# Nanobody substitutions against very short patch repair endonuclease

The target is a bacterial very short patch repair endonuclease.

Target sequence: MERQRRKDTAPEVAVRRVLRTLGRRYRLNPPDLPGSPDVANKGERWAVFVHGCYWHQHPGCRRATVPANNRAWWIAKFEKNRERDARKVADLEALGFEVAVVWECETRSEDLLRERLERWLSSAAPAHAQSSGPRNT

Starting nanobody, numbered sequentially along the chain: QVQLQESGGGLVQAGGSLRLSCAASGSSFSINDSGWYRQAPGKLRELVAAINIDGNTNYADSVKGRFTISRDNAKNTVYLQMNSLKAEDTAVYYCNAIRGMGRHAGDYWGQGTQVTVSS

In silico complex, binder last:
């Protein structure tokens, strides 16, 4: 069983390419952010995780199978992974980040991925700080 | 915040049927991966059925052909139709939603509904 993440996996490359097409700057795996998101922009306060559907158990995905051999162990392992994934998202959100999870199977159509990421980035726009109403000045 | 509320559990004879419902507030099931999980006493919580945002489904082997997950976006509700129920289906059933893209990405759970199958 492979535990090591391969560099520049096809889903990760697809997400980076789409972000560049959308004109967005980012850093890879910024070491000072909790959860080690695959890409992030600290100034704009967003982060993206790119999840393999098997390892992170994407619900509804045919790739999210559970091995029959030693099945109870695998169910417990995947549940722990899922709890850790949720905590990573929560930690970033507590710092004021908007977080997206992109599943490996969602990167197969770069047109759909671009549309979804563009929509998401528009909802995470720089107006993340609360705007005051008009002021008496 | 996403809130999930299960309903439809209860006591049923073996061979019978139940339909579980999960209503969401604070998000739409059209933008969430969703699923039903169950936990029997002394056992791990396991996936029963899931439906992703594209409408693709998967099922645990133990329920294939007997259970059907579906989604009604107009009612913002996910269902689990459980047919040919067996004693081993007795568990607390939990609704789950995962929002990947959208405000407040996360992994959300309902409080659970008991299903008891008597022989």
């Amino acid at each position: 069983m492979e535990r090591q993440r391969r560099k520049d996996t096809a889903p990760e490359v697809a997400v980076r390419r789409v972000l560049r097409t959308l004109g967005r700057r980012y850093r890879l795996n910024p070491p000072d952010l909790p959860g080690s998101p695959d890409v992030a922009n600290k100034g704009e306060r967003w982060a993206v995780f790119v999840h393999g559907c098997y390892w992170h158990q994407h619900p509804g995905c045919r790739r999210a199978t559970v091995p029959a051999n030693n099945r109870a162990w695998w169910i417990a392992k995947f549940e722990k992974n899922r709890e850790r994934d949720a905590r990573k998202v929560a930690d970033l959100e507590a710092l004021g980040f908007e977080v997206a999870v992109v599943w490996e199977c969602e990167t197969r159509s770069e047109d759909l991925l671009r549309e979804r990421l563009e929509r998401w980035l528009s909802s995470a726009a720089p107006a993340h700080a609360q705007s005051s109403g008009p002021r008496n000045t | 915040q996403v809130q999930l509320q299960e309903s439809g559990g209860g006591l049923v004879q073996a061979g019978g049927s139940l339909r579980l419902s999960c209503a969401a507030s604070g998000s739409s099931f059209s933008i969430n991966d969703s699923g039903w999980y169950r936990q029997a006493p002394g056992k791990l919580r396991e996936l029963v059925a899931a439906i992703n945002i594209d409408g693709n489904t998967n099922y645990a082997d133990s329920v294939k052909g007997r259970f059907t997950i579906s989604r009604d976006n107009a009612k913002n509700t996910v269902y689990l139709q459980m047919n040919s129920l067996k004693a081993e289906d007795t568990a607390v059933y939990y609704c789950n939603a995962i929002r990947g893209m959208g405000r407040h990405a996360g992994d959300y759970w309902g409080q659970g509904t008991q299903v008891t199958v008597s022989s």

All structures and binding outcomes described here come from computational prediction and have not been measured.

## D33N and N58H

The mutant combining D33N in CDR1 with N58H in CDR2 has much weaker predicted binding than the starting design. In that design, binder Asp33 hydrogen-bonds to target His58 and rests against His58 and Pro59, while binder Asn58 lies against Gly60 of the same target loop. Asparagine at 33 removes a negative charge near target Glu106, which might seem favorable, but the mutant cannot be placed reliably on the target. Either substitution could be responsible, and neither is kept.

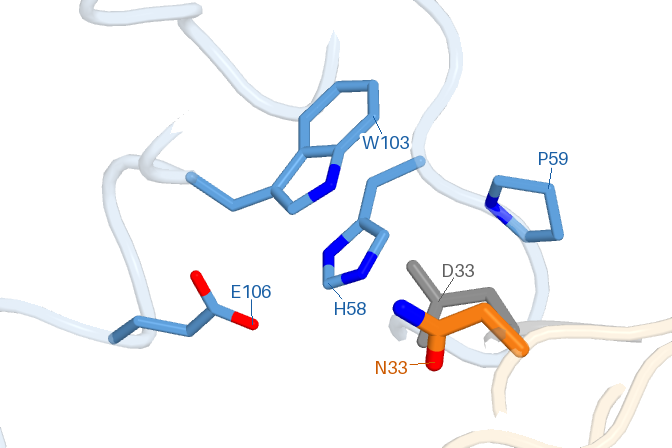
D33N is overlaid on the starting pose near target His58, Pro59, Trp103 and Glu106, with the old side chain in gray, the new one in orange and target residues in blue. Dashes in these pictures mark polar contacts in a single prediction; the text goes by what most predictions agree on, which may be fewer bonds.

## G100M

With G100M in CDR3, the modelled interaction gets far weaker. Binder Gly100 forms a backbone-to-backbone hydrogen bond with Val101, which belongs to a target strand. Methionine can in principle make the same bond, yet no dependable binding mode emerges. Its side chain may suit the surroundings poorly, although the contacts do not show how. The starting design remains the current lead.

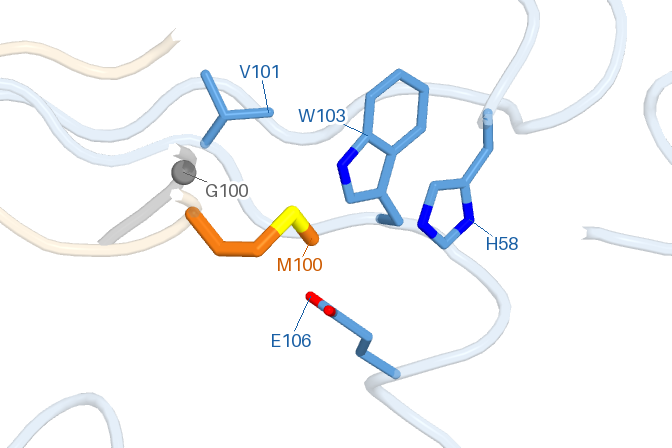
G100M is shown with target His58, Val101, Trp103 and Glu106.

## I98L

The CDR3 substitution I98L is predicted to be very harmful. Binder Ile98 sits against target Pro59, whereas the leucine mutant has no well-defined position on the target. The two side chains are similar in size and hydrophobicity but branch at different carbons, so local shape may matter here. Ile98 stays in the current lead.

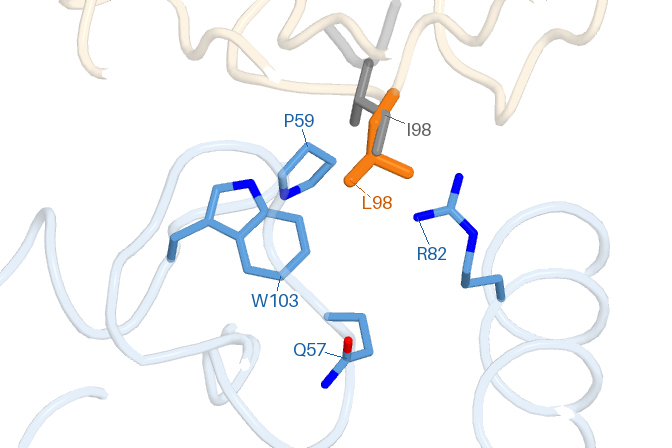
I98L is shown with target Gln57, Pro59, Arg82 and Trp103.

## G100T and A105V

Together, G100T and A105V in CDR3 make the nanobody more likely to bind, by the model. Binder Thr100 preserves the backbone hydrogen bond to target Val101. Binder Val105 keeps alanine's backbone hydrogen bond to target Glu93 and its contact with Val99, and also reaches Val89. The larger nonpolar side chain plausibly fills the space between these two target valines better.

The pose also shifts. Binder Tyr37 trades its hydrogen bond to target Arg82 for one to the Gly60 backbone, binder Ala50 moves from Pro59 to Gly60, and binder Leu47 joins it there. The salt bridge from binder Arg45 to target Glu79 is lost. The gain cannot be assigned to one substitution, and both enter the current lead.

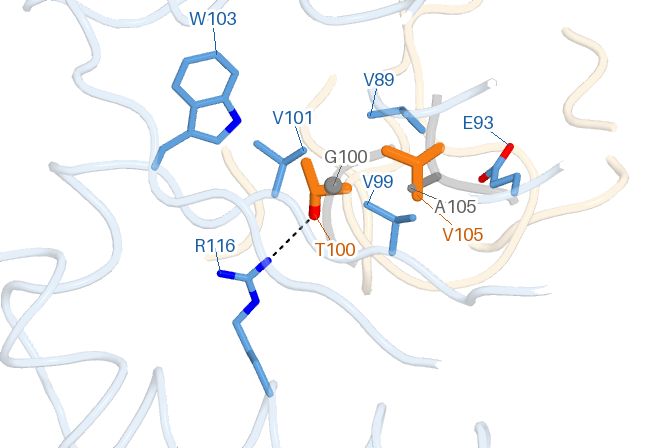
G100T and A105V are shown with target Val89, Glu93, Val99, Val101, Trp103 and Arg116.

## N52T, D54L, H104N and V105A

The predicted effect of N52T and D54L in CDR2 with H104N and V105A in CDR3 is strongly negative. In the current lead, binder Asn52 has no persistent contact and Asp54 only grazes target Leu112. Binder His104 and Val105 both hydrogen-bond to target Glu93 through their backbones. The mutant finds no convincing placement. Returning to alanine at 105 probably sacrifices the contact with target Val89, but the other changes may contribute, and all four are dropped.

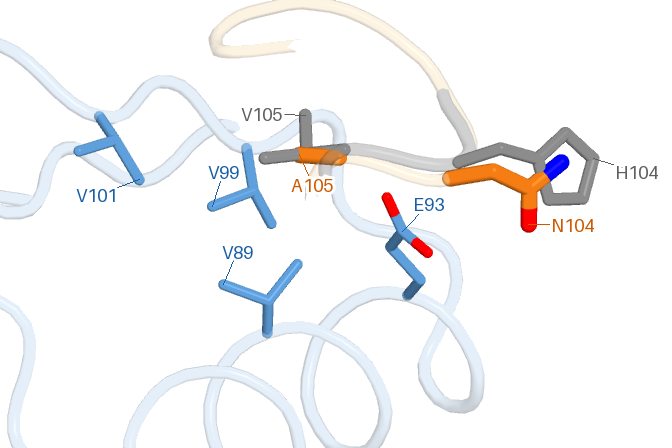
V105A and H104N are shown with target Val89, Glu93, Val99 and Val101.

## N58I and I98R

Predicted binding is far weaker when N58I in CDR2 accompanies I98R in CDR3. Binder Asn58 now hydrogen-bonds to the backbone of target Gly60 and lies along Arg62. Isoleucine, with no polar side-chain group, only touches Gly60. Binder Arg98 keeps the contact with target Pro59 and adds Trp103, but the salt bridge between binder Asp107 and target Arg82 disappears. The added positive charge may disturb that pair, though its effect cannot be separated from the loss at 58. The current lead is unchanged.

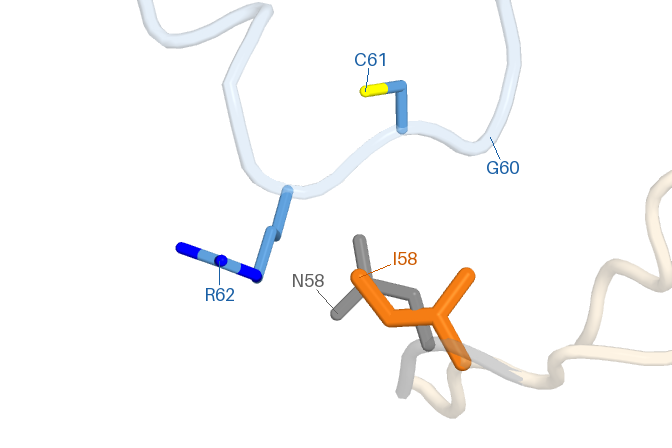
N58I is shown with target Gly60, Cys61 and Arg62.

## I98Q

The modelled interaction gets stronger with I98Q alone. Like isoleucine, binder Gln98 rests on target Pro59, and its amide adds a hydrogen bond to target Trp103. The position thus seems to suit a neutral side chain that pairs a nonpolar stem with a polar tip, which leucine and arginine do not offer. This mutant becomes the current lead.

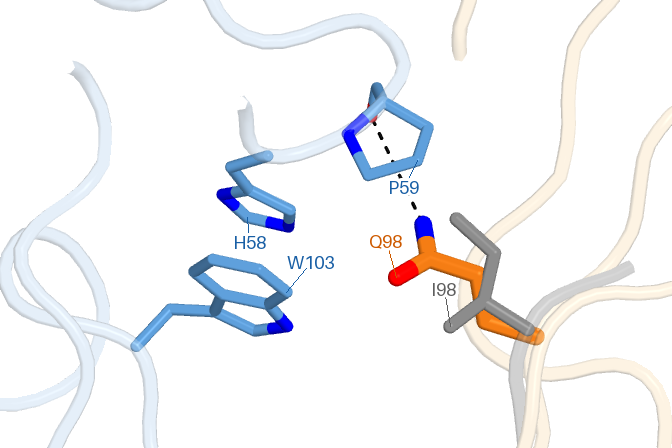
I98Q is shown with target His58, Pro59 and Trp103.

## D33E, N58R, N96P and T100Q

A mutant carrying D33E, N58R, N96P and T100Q, spread over all three CDRs, is much less likely to bind, by the model. In the current lead, binder Asp33 and Asn58 hydrogen-bond to target His58 and Gly60, Asn96 brushes target Pro59, and Thr100 pairs with the target Val101 backbone. The mutant yields no trustworthy complex. Three side chains grow longer at hydrogen-bonding positions, and proline removes a backbone donor, so several causes are possible. None of the changes is retained.

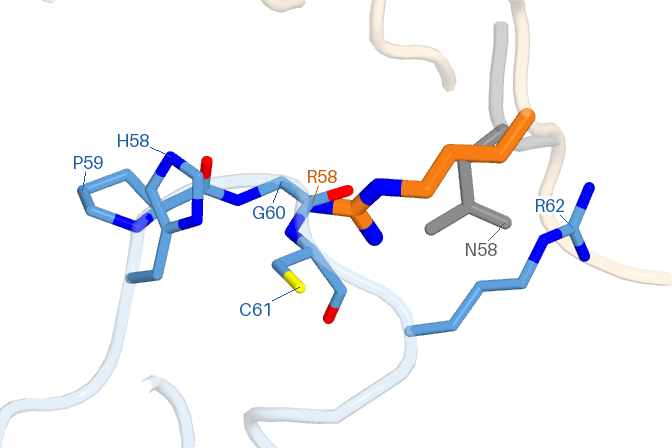
N58R is overlaid on the earlier pose beside the target loop from His58 to Arg62.

## D33G, T57R, N58R and D107F

The combination of D33G, T57R, N58R and D107F is predicted to be harmful. Binder Gly33 loses the hydrogen bond to target His58, and binder Arg57 loses threonine's backbone hydrogen bond to target Arg62. Binder Arg58 still bonds to the target Gly60 backbone and touches Cys61 and Arg62. In CDR3, Phe107 gives up the salt bridge with target Arg82 and instead lies against Pro59, Arg82 and Trp103.

Binder Tyr37 and Leu47 also leave target Gly60, and Gln98 leaves Pro59. The new aromatic contacts apparently do not make up for these losses, and the current lead stands.

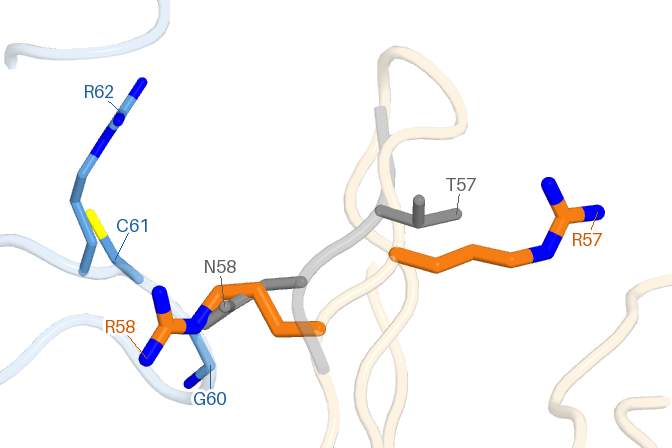
N58R and T57R are shown with target Gly60, Cys61 and Arg62.

## R103D

R103D in CDR3 makes predicted binding much weaker. Binder Arg103 lies against target Glu98, and the aspartate mutant does not settle into a reliable pose. Reversing the charge would put two carboxylates close together, so repulsion is a likely explanation, perhaps compounded by the shorter side chain. Arg103 is kept.

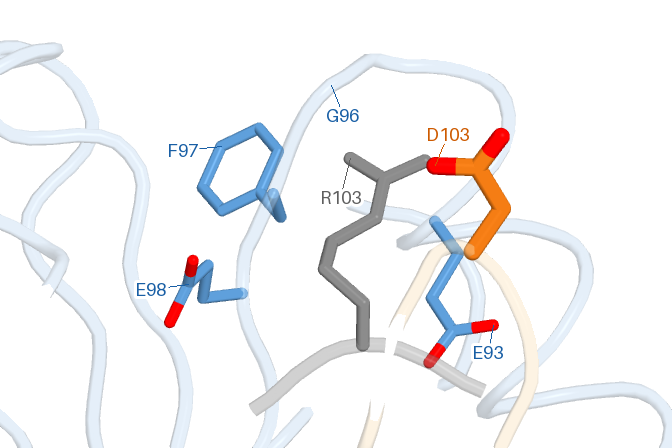
R103D is overlaid on the earlier pose near target Glu93, Gly96, Phe97 and Glu98.

## D54L, N56S, T57I and D107E

For D54L, N56S and T57I in CDR2 with D107E in CDR3, the predicted effect is positive. Binder Asp54, which forms a salt bridge with target Arg116 in the current lead, gives way to a leucine that makes a hydrophobic contact with target Leu112. Arg116 gains a hydrogen bond from binder Thr100, which may offset the lost pairing. Binder Glu107 maintains the salt bridge with target Arg82.

Binder Ser56 skims target Arg108, where asparagine had no lasting contact, and Ile57 keeps only a marginal contact with target Arg62 in place of a backbone hydrogen bond. No substitution is isolated, and D54L also appeared in an unfavorable combination earlier. All four pass into the current lead.

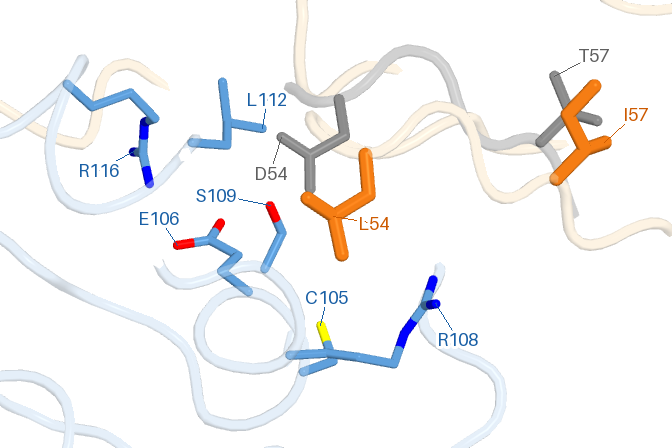
D54L and T57I are shown with target Cys105, Glu106, Arg108, Ser109, Leu112 and Arg116.

## I53V and T100E

Pairing I53V in CDR2 with T100E in CDR3 leaves the modelled interaction far weaker. In the current lead, binder Ile53 contacts target Glu106 and Arg116, while Thr100 lies against target Val101 and hydrogen-bonds to its backbone and to Arg116. The mutant docks differently, with Val53 on target Trp73 and Glu100 forming salt bridges to target Lys77 and Arg84. Although glutamate might be expected to suit Arg116, these new ion pairs come with loss of the original binding mode. Both substitutions are discarded.

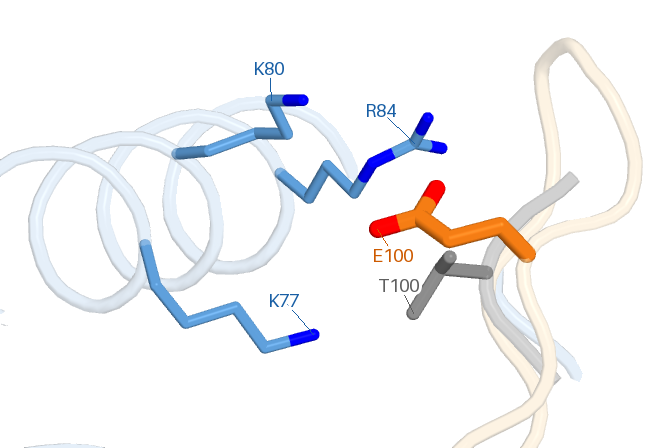
T100E is shown with target Lys77, Lys80 and Arg84, with the earlier binder superimposed on the mutant's pose.

## T100F

T100F makes the nanobody less likely to bind, by the model. Binder Phe100 retains the backbone bond to target Val101 and sets its ring against Trp103, but loses the packing on Val101 and the hydrogen bond to Arg116. The position can therefore accommodate bulk, although the aromatic contact seems worth less than what threonine supplies. Thr100 remains.

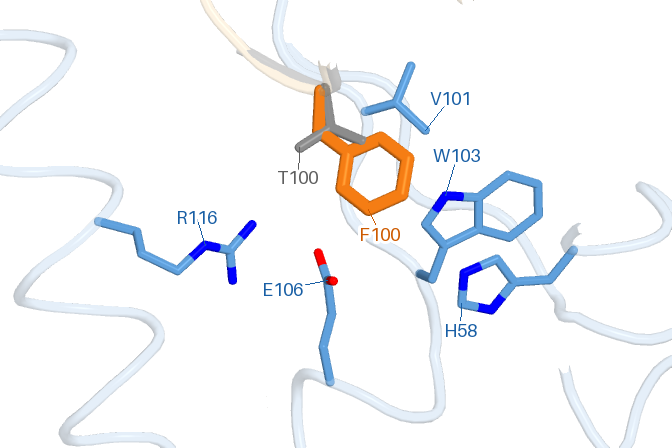
T100F is shown with target His58, Val101, Trp103, Glu106 and Arg116.

## T100I

The substitution T100I is predicted to be severely harmful. Isoleucine shares threonine's branching but lacks the hydroxyl that can bond to target Arg116, and the mutant has no clear binding mode. That missing bond is unlikely to be the whole reason, since phenylalanine also lacks it and still docks. The contacts leave the difference unexplained, and the current lead keeps threonine.

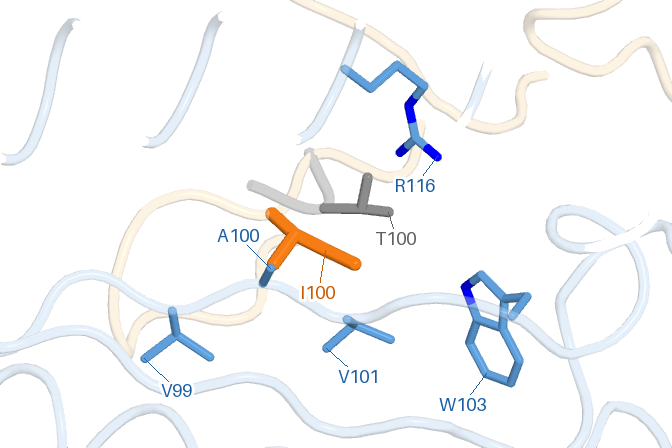
T100I is overlaid on the earlier pose near target Val99, Ala100, Val101, Trp103 and Arg116.

## D33R, N96G, T100I and E107F

Predicted binding falls sharply with D33R, N96G, T100I and E107F. These replace the binder residues that bond to target His58 (Asp33), brush Pro59 (Asn96), engage Val101 and Arg116 (Thr100) and pair with Arg82 (Glu107). Arginine at 33 could complement target Glu106, but no credible complex forms. T100I alone already carries a large predicted penalty, so little can be inferred about the other three. The current lead is retained.

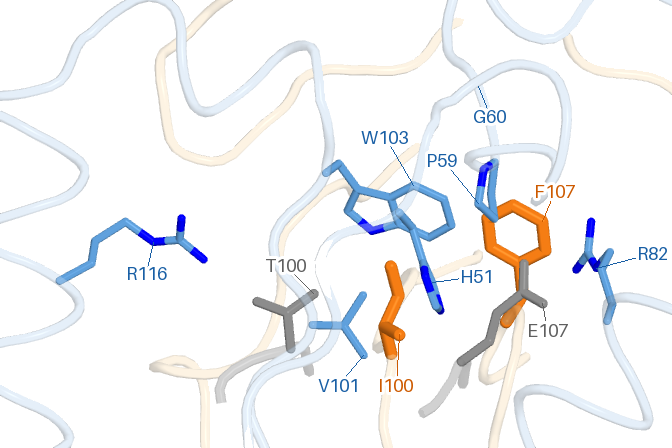
T100I and E107F are overlaid on the earlier pose near target Pro59, Arg82, Val101, Trp103 and Arg116.

## Final design

The best design carries D54L, N56S, T57I, I98Q, G100T, A105V and D107E. Its predicted binding is much stronger than that of the starting nanobody, and its interface is modelled with confidence.

Final sequence: QVQLQESGGGLVQAGGSLRLSCAASGSSFSINDSGWYRQAPGKLRELVAAINILGSINYADSVKGRFTISRDNAKNTVYLQMNSLKAEDTAVYYCNAQRTMGRHVGEYWGQGTQVTVSS

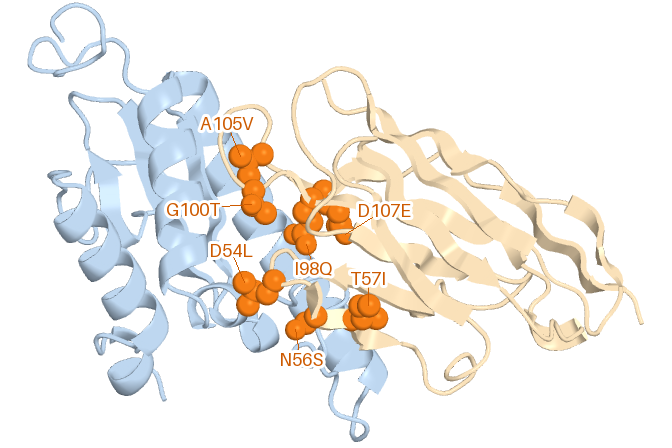
The final complex shows the target in pale blue and the binder in pale orange, with side chains that differ from the start as orange spheres.

## What the predictions favor

The predictions favor a CDR3 that runs along the target strand, with backbone hydrogen bonds from binder Thr100 to target Val101 and from binder Gly102 to target Val99. Small, polar threonine is preferred at binder position 100, where it also bonds to target Arg116. Hydrophobic side chains occupy the neighboring surfaces: binder Met101 on target Ala100, Arg116, Leu117 and Trp120, binder Val105 on target Val89 and Val99, and binder Leu54 on target Leu112. Binder Ile53 covers target Glu106 and Arg116. Complementary charges join binder Arg103 to target Glu98 and an acidic residue at binder 107 to target Arg82.

At the target loop from His58 to Arg62, the favored design has hydrogen bonds from binder Asp33, Tyr37 and Asn58, with binder Leu47 and Ala50 against Gly60. Glutamine is preferred at binder 98 beside target Pro59, although its bond to Trp103 is not evident in the final model.

Single substitutions argue against leucine at binder 98, aspartate at 103, and methionine, isoleucine or phenylalanine at 100. Replacing binder Asp33 or Asn58, or putting phenylalanine at 107, is also disfavored, but that evidence comes only from combinations.